The target is a DUF3757 domain-containing protein from Pseudomonas.

Target sequence: MQKTLAASLAILTLALMGHAYGQDPVTIATCPAKDTITQEQMSDGGYSYKASGPAGGTWTGENEAATADYLQAVTFTSATYKDSTKAVICDYEGSGDAGIRLVLKAFQNWQAAQGTDWNGSSCENSVVNQCAFAYSTLAPAQ

Starting nanobody: QVQLVESGGGLVQVGGSLRLSCVVSGSDFSSNDVGWYRQAPGKRREMVADIDSDGDTNYAGSVKGRFTISRDNAKKTSYLQMNNVKPEDTGVYYCRLRRYRTYWGQGTQVTVSS

Predicted complex (target, then binder):
């Protein structure tokens, strides 16, 4: 019985075993679970999306073509790490035109978590925990 | 309908070069991210390179420095220049187009021989 009651917490306990006197511990994170994403209708059409992220960050994205039901219709499909912006990009797709992309930037020292479906900087899986990643800090915005 | 057609695949010797093309129709190509993925027999499909609508690129570590992705928005085309190819580059190469949802091409075979 592997329910995802607190999916983001289960990975944190594994990270503590390897850290005796460390100065910069790594943190394990995932893309947001779909049920944590909120939406807001934009004034010129479509929807914006956000979810609480690690280290006080916020996952954000927009889809000018979205209708209100897109969020209900999508499932997580992939995560991508983009080194140029130190960003993790989270993609959620459904039938028809339904699609949502959330981004959070500035992950320092990003690396794939062990035992995940990451292949280089790309992870394709329907379960966010299978695309978990490690990072040291999230750089503050200016 | 959105359609992606890859071309330029074929047989290439180790250390050689090949250029793949992906021609897109039925979309506003310039607003989309474009990616190249590959799948070898018995392996998962993996990202090779992508280029977003602003022209920012990203590469898999195994191809960085050897492959170059580019786009020509006027021709609705993305290119993947493959240099110094290795046997592990063998596979079917797919074009991926995304702004809000994903579209895939049918793929073009690349075979690296010694």
């Amino acid at each position: 019985m592997q329910k995802t009651l607190a999916a983001s917490l289960a990975i944190l306990t594994l990270a503590l075993m390897g850290h005796a006197y460390g100065q910069d511990p790594v943190t394990i994170a995932t893309c947001p679970a779909k049920d944590t994403i909120t939406q807001e209708q934009m004034s010129d059409g479509g929807y914006s999306y956000k979810a609480s992220g690690p280290a006080g960050g916020t996952w954000t994205g927009e889809n000018e073509a979205a209708t209100a039901d897109y969020l209900q219709a999508v499932t997580f499909t992939s995560a991508t790490y983009k080194d140029s912006t130190k960003a993790v990009i989270c993609d959620y797709e459904g039938s028809g035109d339904a699609g949502i992309r959330l981004v959070l930037k500035a992950f320092q020292n990003w690396q794939a978590a062990q035992g995940t479906d990451w292949n280089g900087s790309s992870c394709e899986n329907s379960v966010v925990n299978q695309c978990a990643f490690a990072y040291s800090t999230l750089a503050p915005a200016q | 309908q959105v359609q992606l057609v890859e071309s330029g695949g074929g047989l290439v010797q180790v250390g050689g070069s090949l250029r793949l093309s992906c021609v897109v129709s039925g979309s506003d190509f310039s607003s989309n991210d474009v990616g190249w993925y590959r799948q070898a027999p018995g392996k998962r499909r993996e990202m090779v390179a992508d280029i977003d609508s602003d022209g920012d690129t990203n590469y898999a570590g195994s191809v960085k420095g050897r492959f170059t992705i580019s786009r020509d928005n006027a021709k609705k085309t993305s290119y993947l220049q493959m240099n110094n190819v290795k046997p592990e580059d063998t596979g079917v190469y797919y074009c991926r187009l995304r702004r809000y949802r994903t579209y895939w091409g049918q793929g073009t075979q690349v075979t690296v021989s010694s």

Every structure and binding outcome here comes from prediction, not from measurement.

Our first candidate makes the swap R101->Y in the binder's CDR3, numbering sequentially along each chain. Predicted binding is about the same. The arginine rests against target G96 and D97 and hydrogen-bonds to the G96 backbone. Tyrosine keeps the packing without that bond, while binder N58 gains a bond to the backbone of target D83, perhaps compensating. The starting design remains the running best.

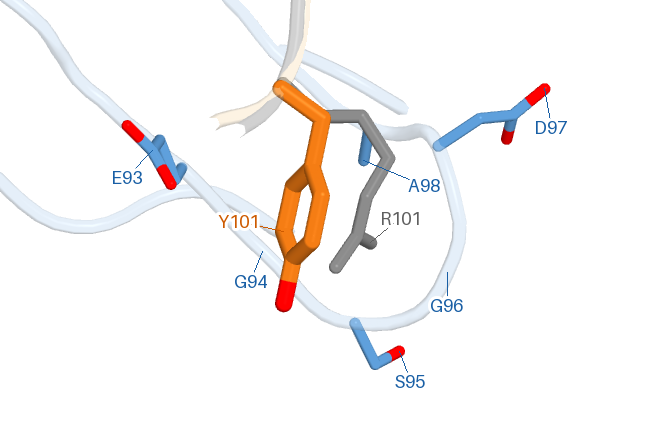
R101->Y near target G96 and D97, with the old side chain gray, the new one orange and target residues blue. Dashes in these pictures mark polar contacts in a single prediction; the text goes by what most predictions agree on, which may be fewer bonds.

Next door, we try Y100->F, which is predicted to improve binding. Removing the hydroxyl costs a hydrogen bond to target E64, but the ring stays on N63 and now touches G99, so packing may matter more here than the bond. Elsewhere, binder Y37, D56 and R98 gain hydrogen bonds to target E124, S84 and S78, respectively. This becomes the running best.

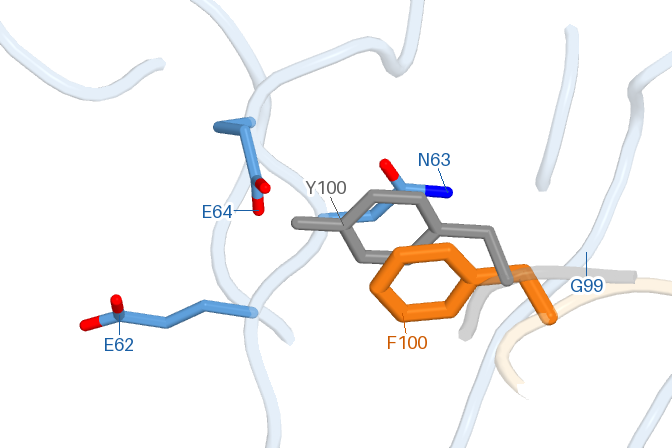
Y100->F beside target N63, E64 and G99.

With F100 in place, we return to R101->Y, and it is expected to hurt. In this background the arginine bonds to the backbones of target G94 and G96 and lies along G96, D97 and A98. Tyrosine retains only the D97 contact, probably because a rigid ring cannot offer that loop the same hydrogen bonds. We keep arginine.

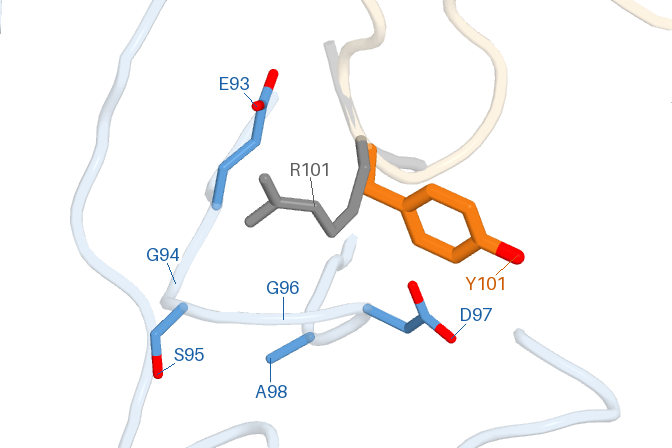
R101->Y against the target stretch from E93 to A98.

The next candidate pairs F100->M with Y103->R in CDR3. It is far less likely to bind, by the model. Methionine replaces the ring that sits on target N63 and G99, and arginine adds charge at a position with no consistent target contact. No reliable complex emerges, so we cannot inspect new contacts or blame either swap alone.

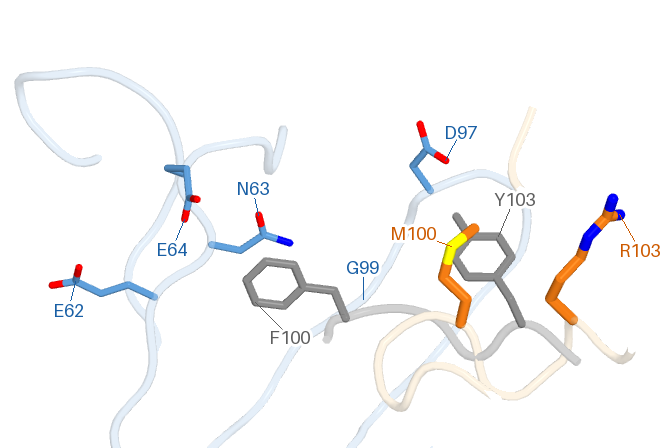
F100->M and Y103->R laid onto the earlier pose, near target N63, D97 and G99.

Now take D50->E in CDR2 with T102->Y in CDR3. Predicted binding is much weaker, and the binder's placement is uncertain. Binder D50 has no regular partner on the target, whereas T102 hydrogen-bonds to target E93 through both backbone and side chain. A bulky ring might disrupt that close fit, though the pair does not isolate it. Neither swap stays.

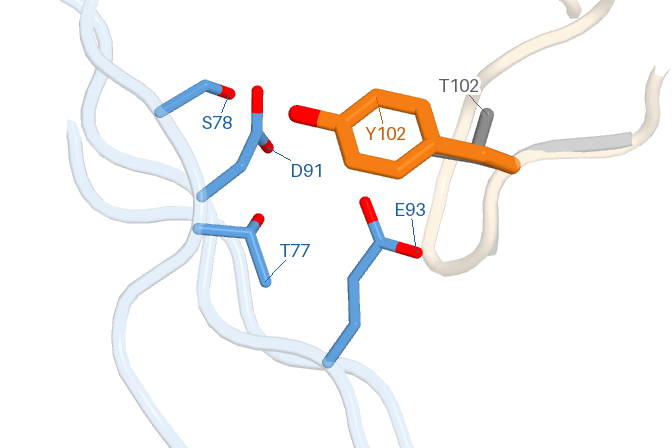
T102->Y laid onto the earlier pose, near target S78, D91 and E93.

Moving to CDR1, we combine N32->S and D33->Q. This candidate is expected to be a much stronger binder. Position 32 makes no lasting target contact before or after. At 33, a salt bridge to target R101 becomes a neutral hydrogen bond.

The binder also shifts. Its framework R44 settles against target D117 and makes a backbone hydrogen bond to N119, while binder R45 takes over from R96 in pairing with target E124. The hydrogen bonds from binder Y37 and D56 disappear. The gain may come from this reseating, but we cannot divide the credit between the swaps. Both enter the running best.

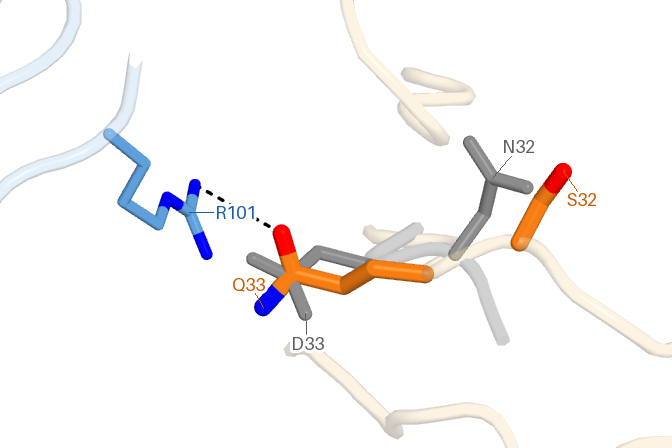
D33->Q and N32->S, shown with target R101.

Back in CDR3, R98->K together with F100->E is predicted to impair binding severely. Lysine keeps the salt bridge to target D91 and adds one to E93. Glutamate, however, leaves the ring's site on target N63, E64 and A65 for G99 and I100, possibly repelled by E64. The pose moves, separating binder Q33 from target R101 and binder R44 from target D117. New salt bridges apparently do not make up for this, and we drop the pair.

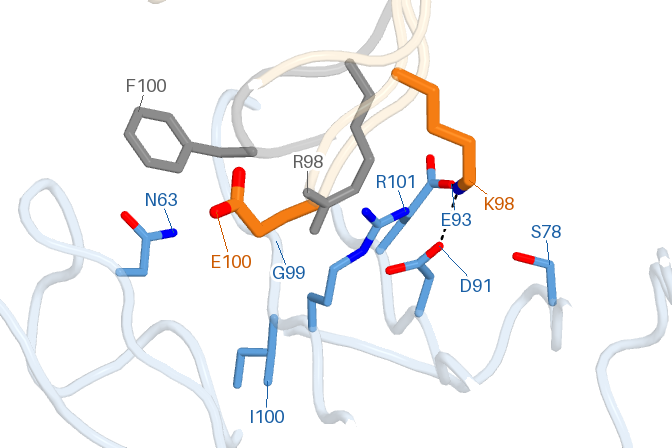
F100->E and R98->K among target N63, D91, E93, G99 and I100.

Our next swaps are F100->Y and R101->G, which are expected to hurt badly. The model finds no convincing arrangement for this complex. Glycine removes a side chain that lies on target E93 and bonds to the G94 and G96 backbones, and it may loosen CDR3 too. That seems a likelier cause than the restored hydroxyl, but both changed together. The running best stands.

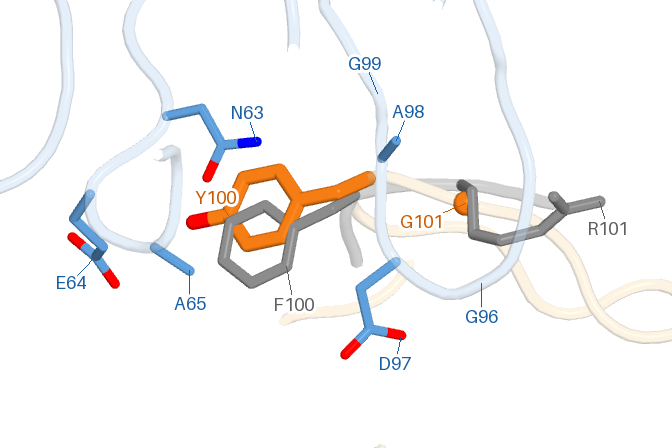
F100->Y and R101->G near target N63, E64, G96 and D97.

We try R101->Y again, now alongside the CDR1 swaps, and predicted binding is far weaker. Tyrosine touches only target D97, giving up the packing on E93 and the bonds to G94 and G96. The binder shifts, and its Q33 and R44 lose hold of target R101 and D117. So the same swap goes from neutral to very costly as the design around it changes. Arginine stays.

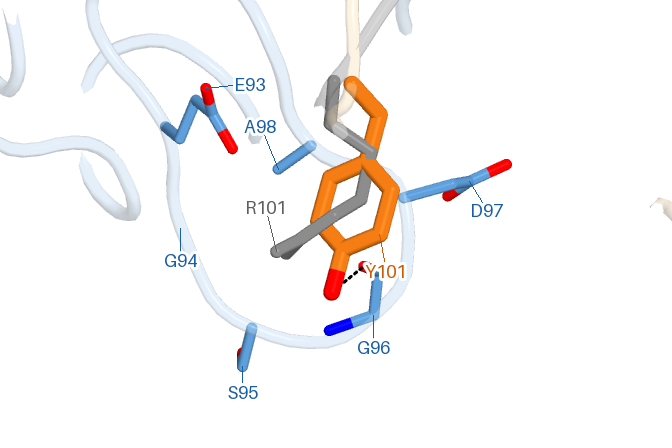
R101->Y beside target E93, G94, G96 and D97.

Next comes R98->H alone, making a candidate that is more likely to bind, by the model. The old arginine forms a salt bridge with target D91 but also presses its positive charge against target R101. Histidine, shorter and mostly neutral, gives up the bridge and still rests on that target arginine, plausibly easing the repulsion. Meanwhile, the binder's own R101 gains a salt bridge to target E93. We carry H98 forward.

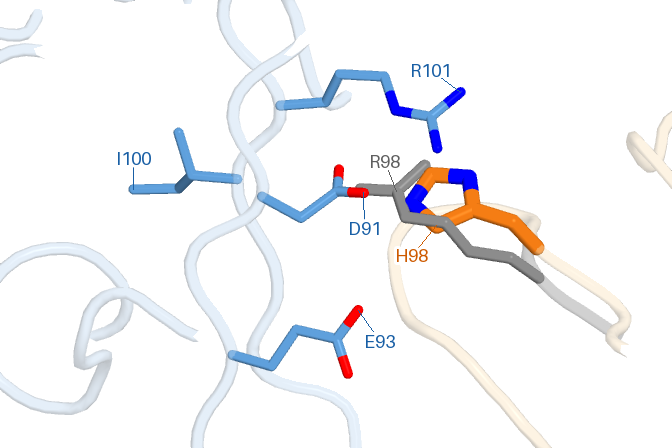
R98->H among target D91, E93 and R101.

We then pair N58->W in CDR2 with T102->K in CDR3. The result is expected to be a much weaker binder. Tryptophan preserves the asparagine's contacts with the target Y81 backbone and K82, and adds T80. Lysine keeps the backbone bond to target E93, adding a salt bridge there and a hydrogen bond to S78.

Yet the pose shifts, and framework R44 and R45 lose contacts with target D117, N119 and E124. The larger side chains may gain locally at the expense of the overall fit. We keep neither.

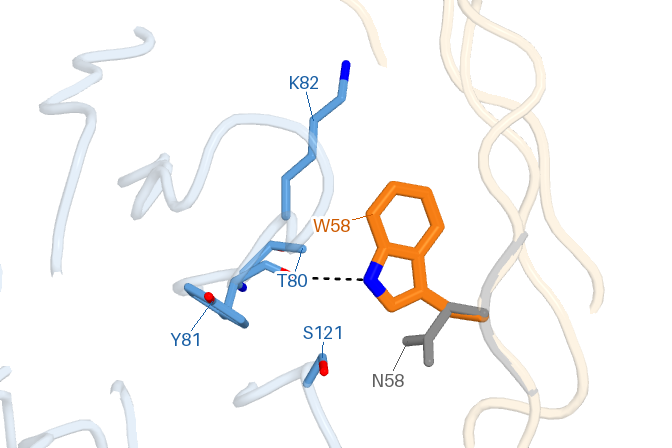
N58->W near target T80, Y81 and K82, with the old binder laid onto the new pose.

With F100->W, predicted binding is essentially unchanged. The larger ring covers the same target residues, N63, E64 and A65, while binder R99 loses its salt bridge to target E64. There seems to be room for extra bulk but no reward for it, so phenylalanine stays.

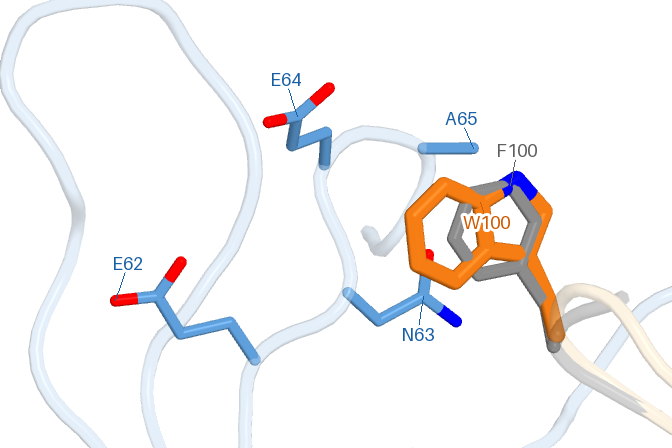
F100->W against target N63, E64 and A65.

In CDR2, the single swap N58->L is predicted to impair binding. Leucine is close to asparagine in size, but its side chain cannot hydrogen-bond to the backbone of target Y81, and it leaves K82 for S121. Binder R44 and E46 also lose contacts with target N119, and binder M47 loses its bond to target S122. The asparagine may help align this whole face, and we retain it.

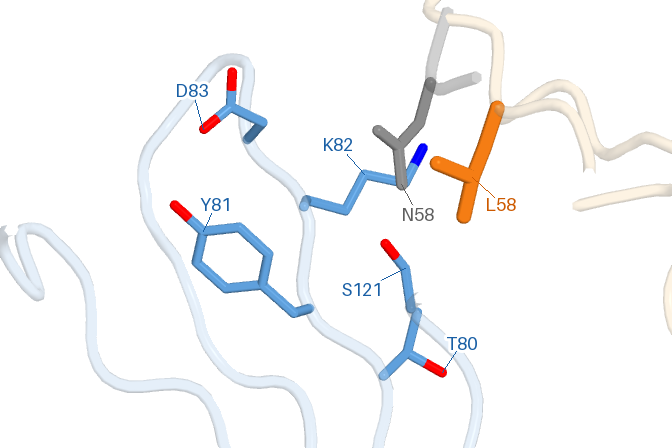
N58->L near target Y81, K82 and S121.

Now consider F100->V with T102->H. By the model, this candidate is much less likely to bind, and it has no dependable bound structure. Valine offers less surface for target N63, E64 and A65, and histidine may not reproduce threonine's bonding to target E93. Either could be responsible, and neither is kept.

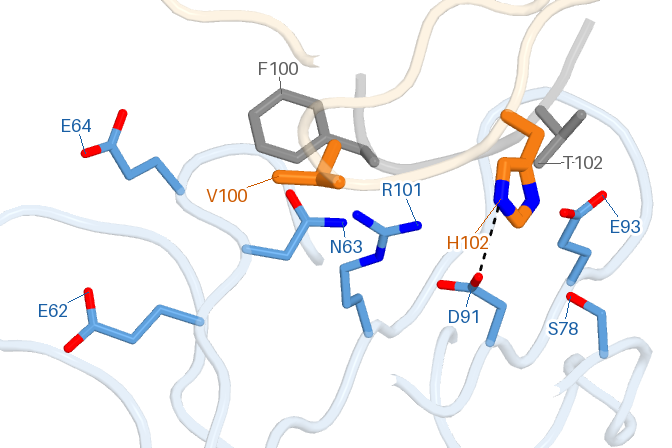
F100->V and T102->H near target N63, E64, S78 and E93.

Taking F100->Y on its own leaves predicted binding about level. The ring still lies on target N63 and A65, and tyrosine hydrogen-bonds to E64, while binder R99 loses its salt bridge to that glutamate. These changes may cancel. Phenylalanine's earlier advantage does not show in this background, but the running best stays as it is.

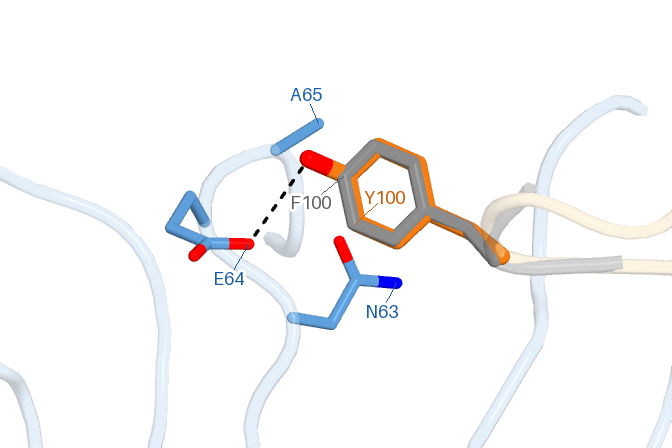
F100->Y beside target N63, E64 and A65.

At the neighboring position, R101->K is expected to make little difference. Lysine loses the salt bridge to target E93 but preserves the packing on E93 and D97 and the bonds to the G94 and G96 backbones. This suggests that fitting the loop matters more than the bridge. We stay with arginine.

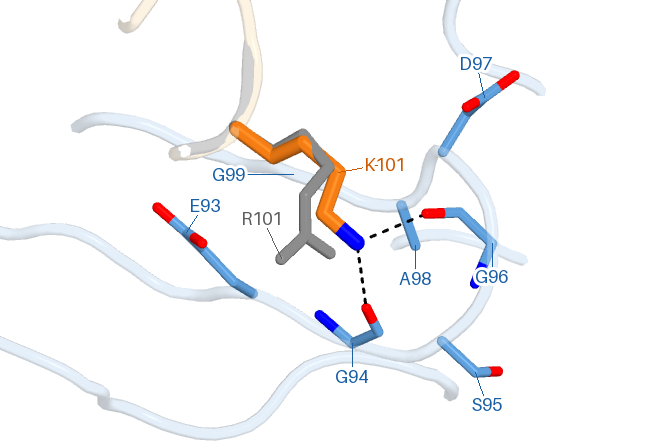
R101->K with target E93, G94, G96 and D97.

The best design overall therefore carries N32->S, D33->Q, R98->H and Y100->F. Its predicted binding is far stronger than the starting design's, and its interface is modelled with confidence.

Final sequence: QVQLVESGGGLVQVGGSLRLSCVVSGSDFSSSQVGWYRQAPGKRREMVADIDSDGDTNYAGSVKGRFTISRDNAKKTSYLQMNNVKPEDTGVYYCRLHRFRTYWGQGTQVTVSS

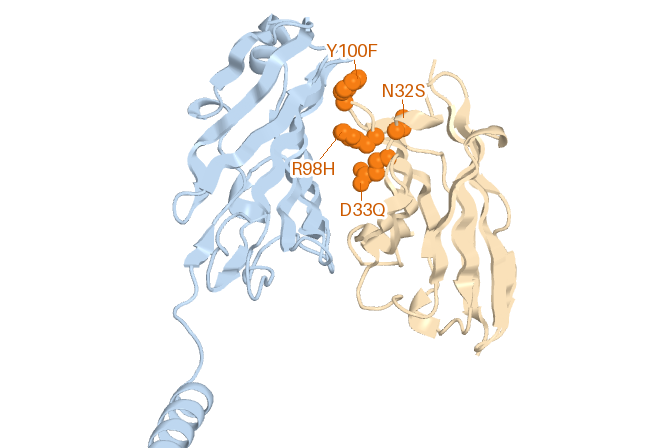
The final complex, with the target pale blue, the binder pale orange and side chains that differ from the start as orange spheres.

So what does this target want from a binder? In CDR3, the predictions favor histidine over arginine at 98, beside target R101, and an aromatic ring at 100, over target N63 to A65. They favor arginine or lysine at 101 to reach the target G94 and G96 backbones. Threonine at 102 suits target E93, although its replacements are tested only in pairs.

Outside CDR3, they favor binder S32 with Q33, whose amide meets target R101, and asparagine at 58 for the target Y81 backbone. Framework residues 44 to 47 complete the interface against target D117, N119, S122 and E124.

They argue against tyrosine at binder 101 and leucine at 58 and, less directly, against nonaromatic residues at 100, glycine at 101 and bulk at 102. They also disfavor swaps that add local contacts while pulling the framework out of place.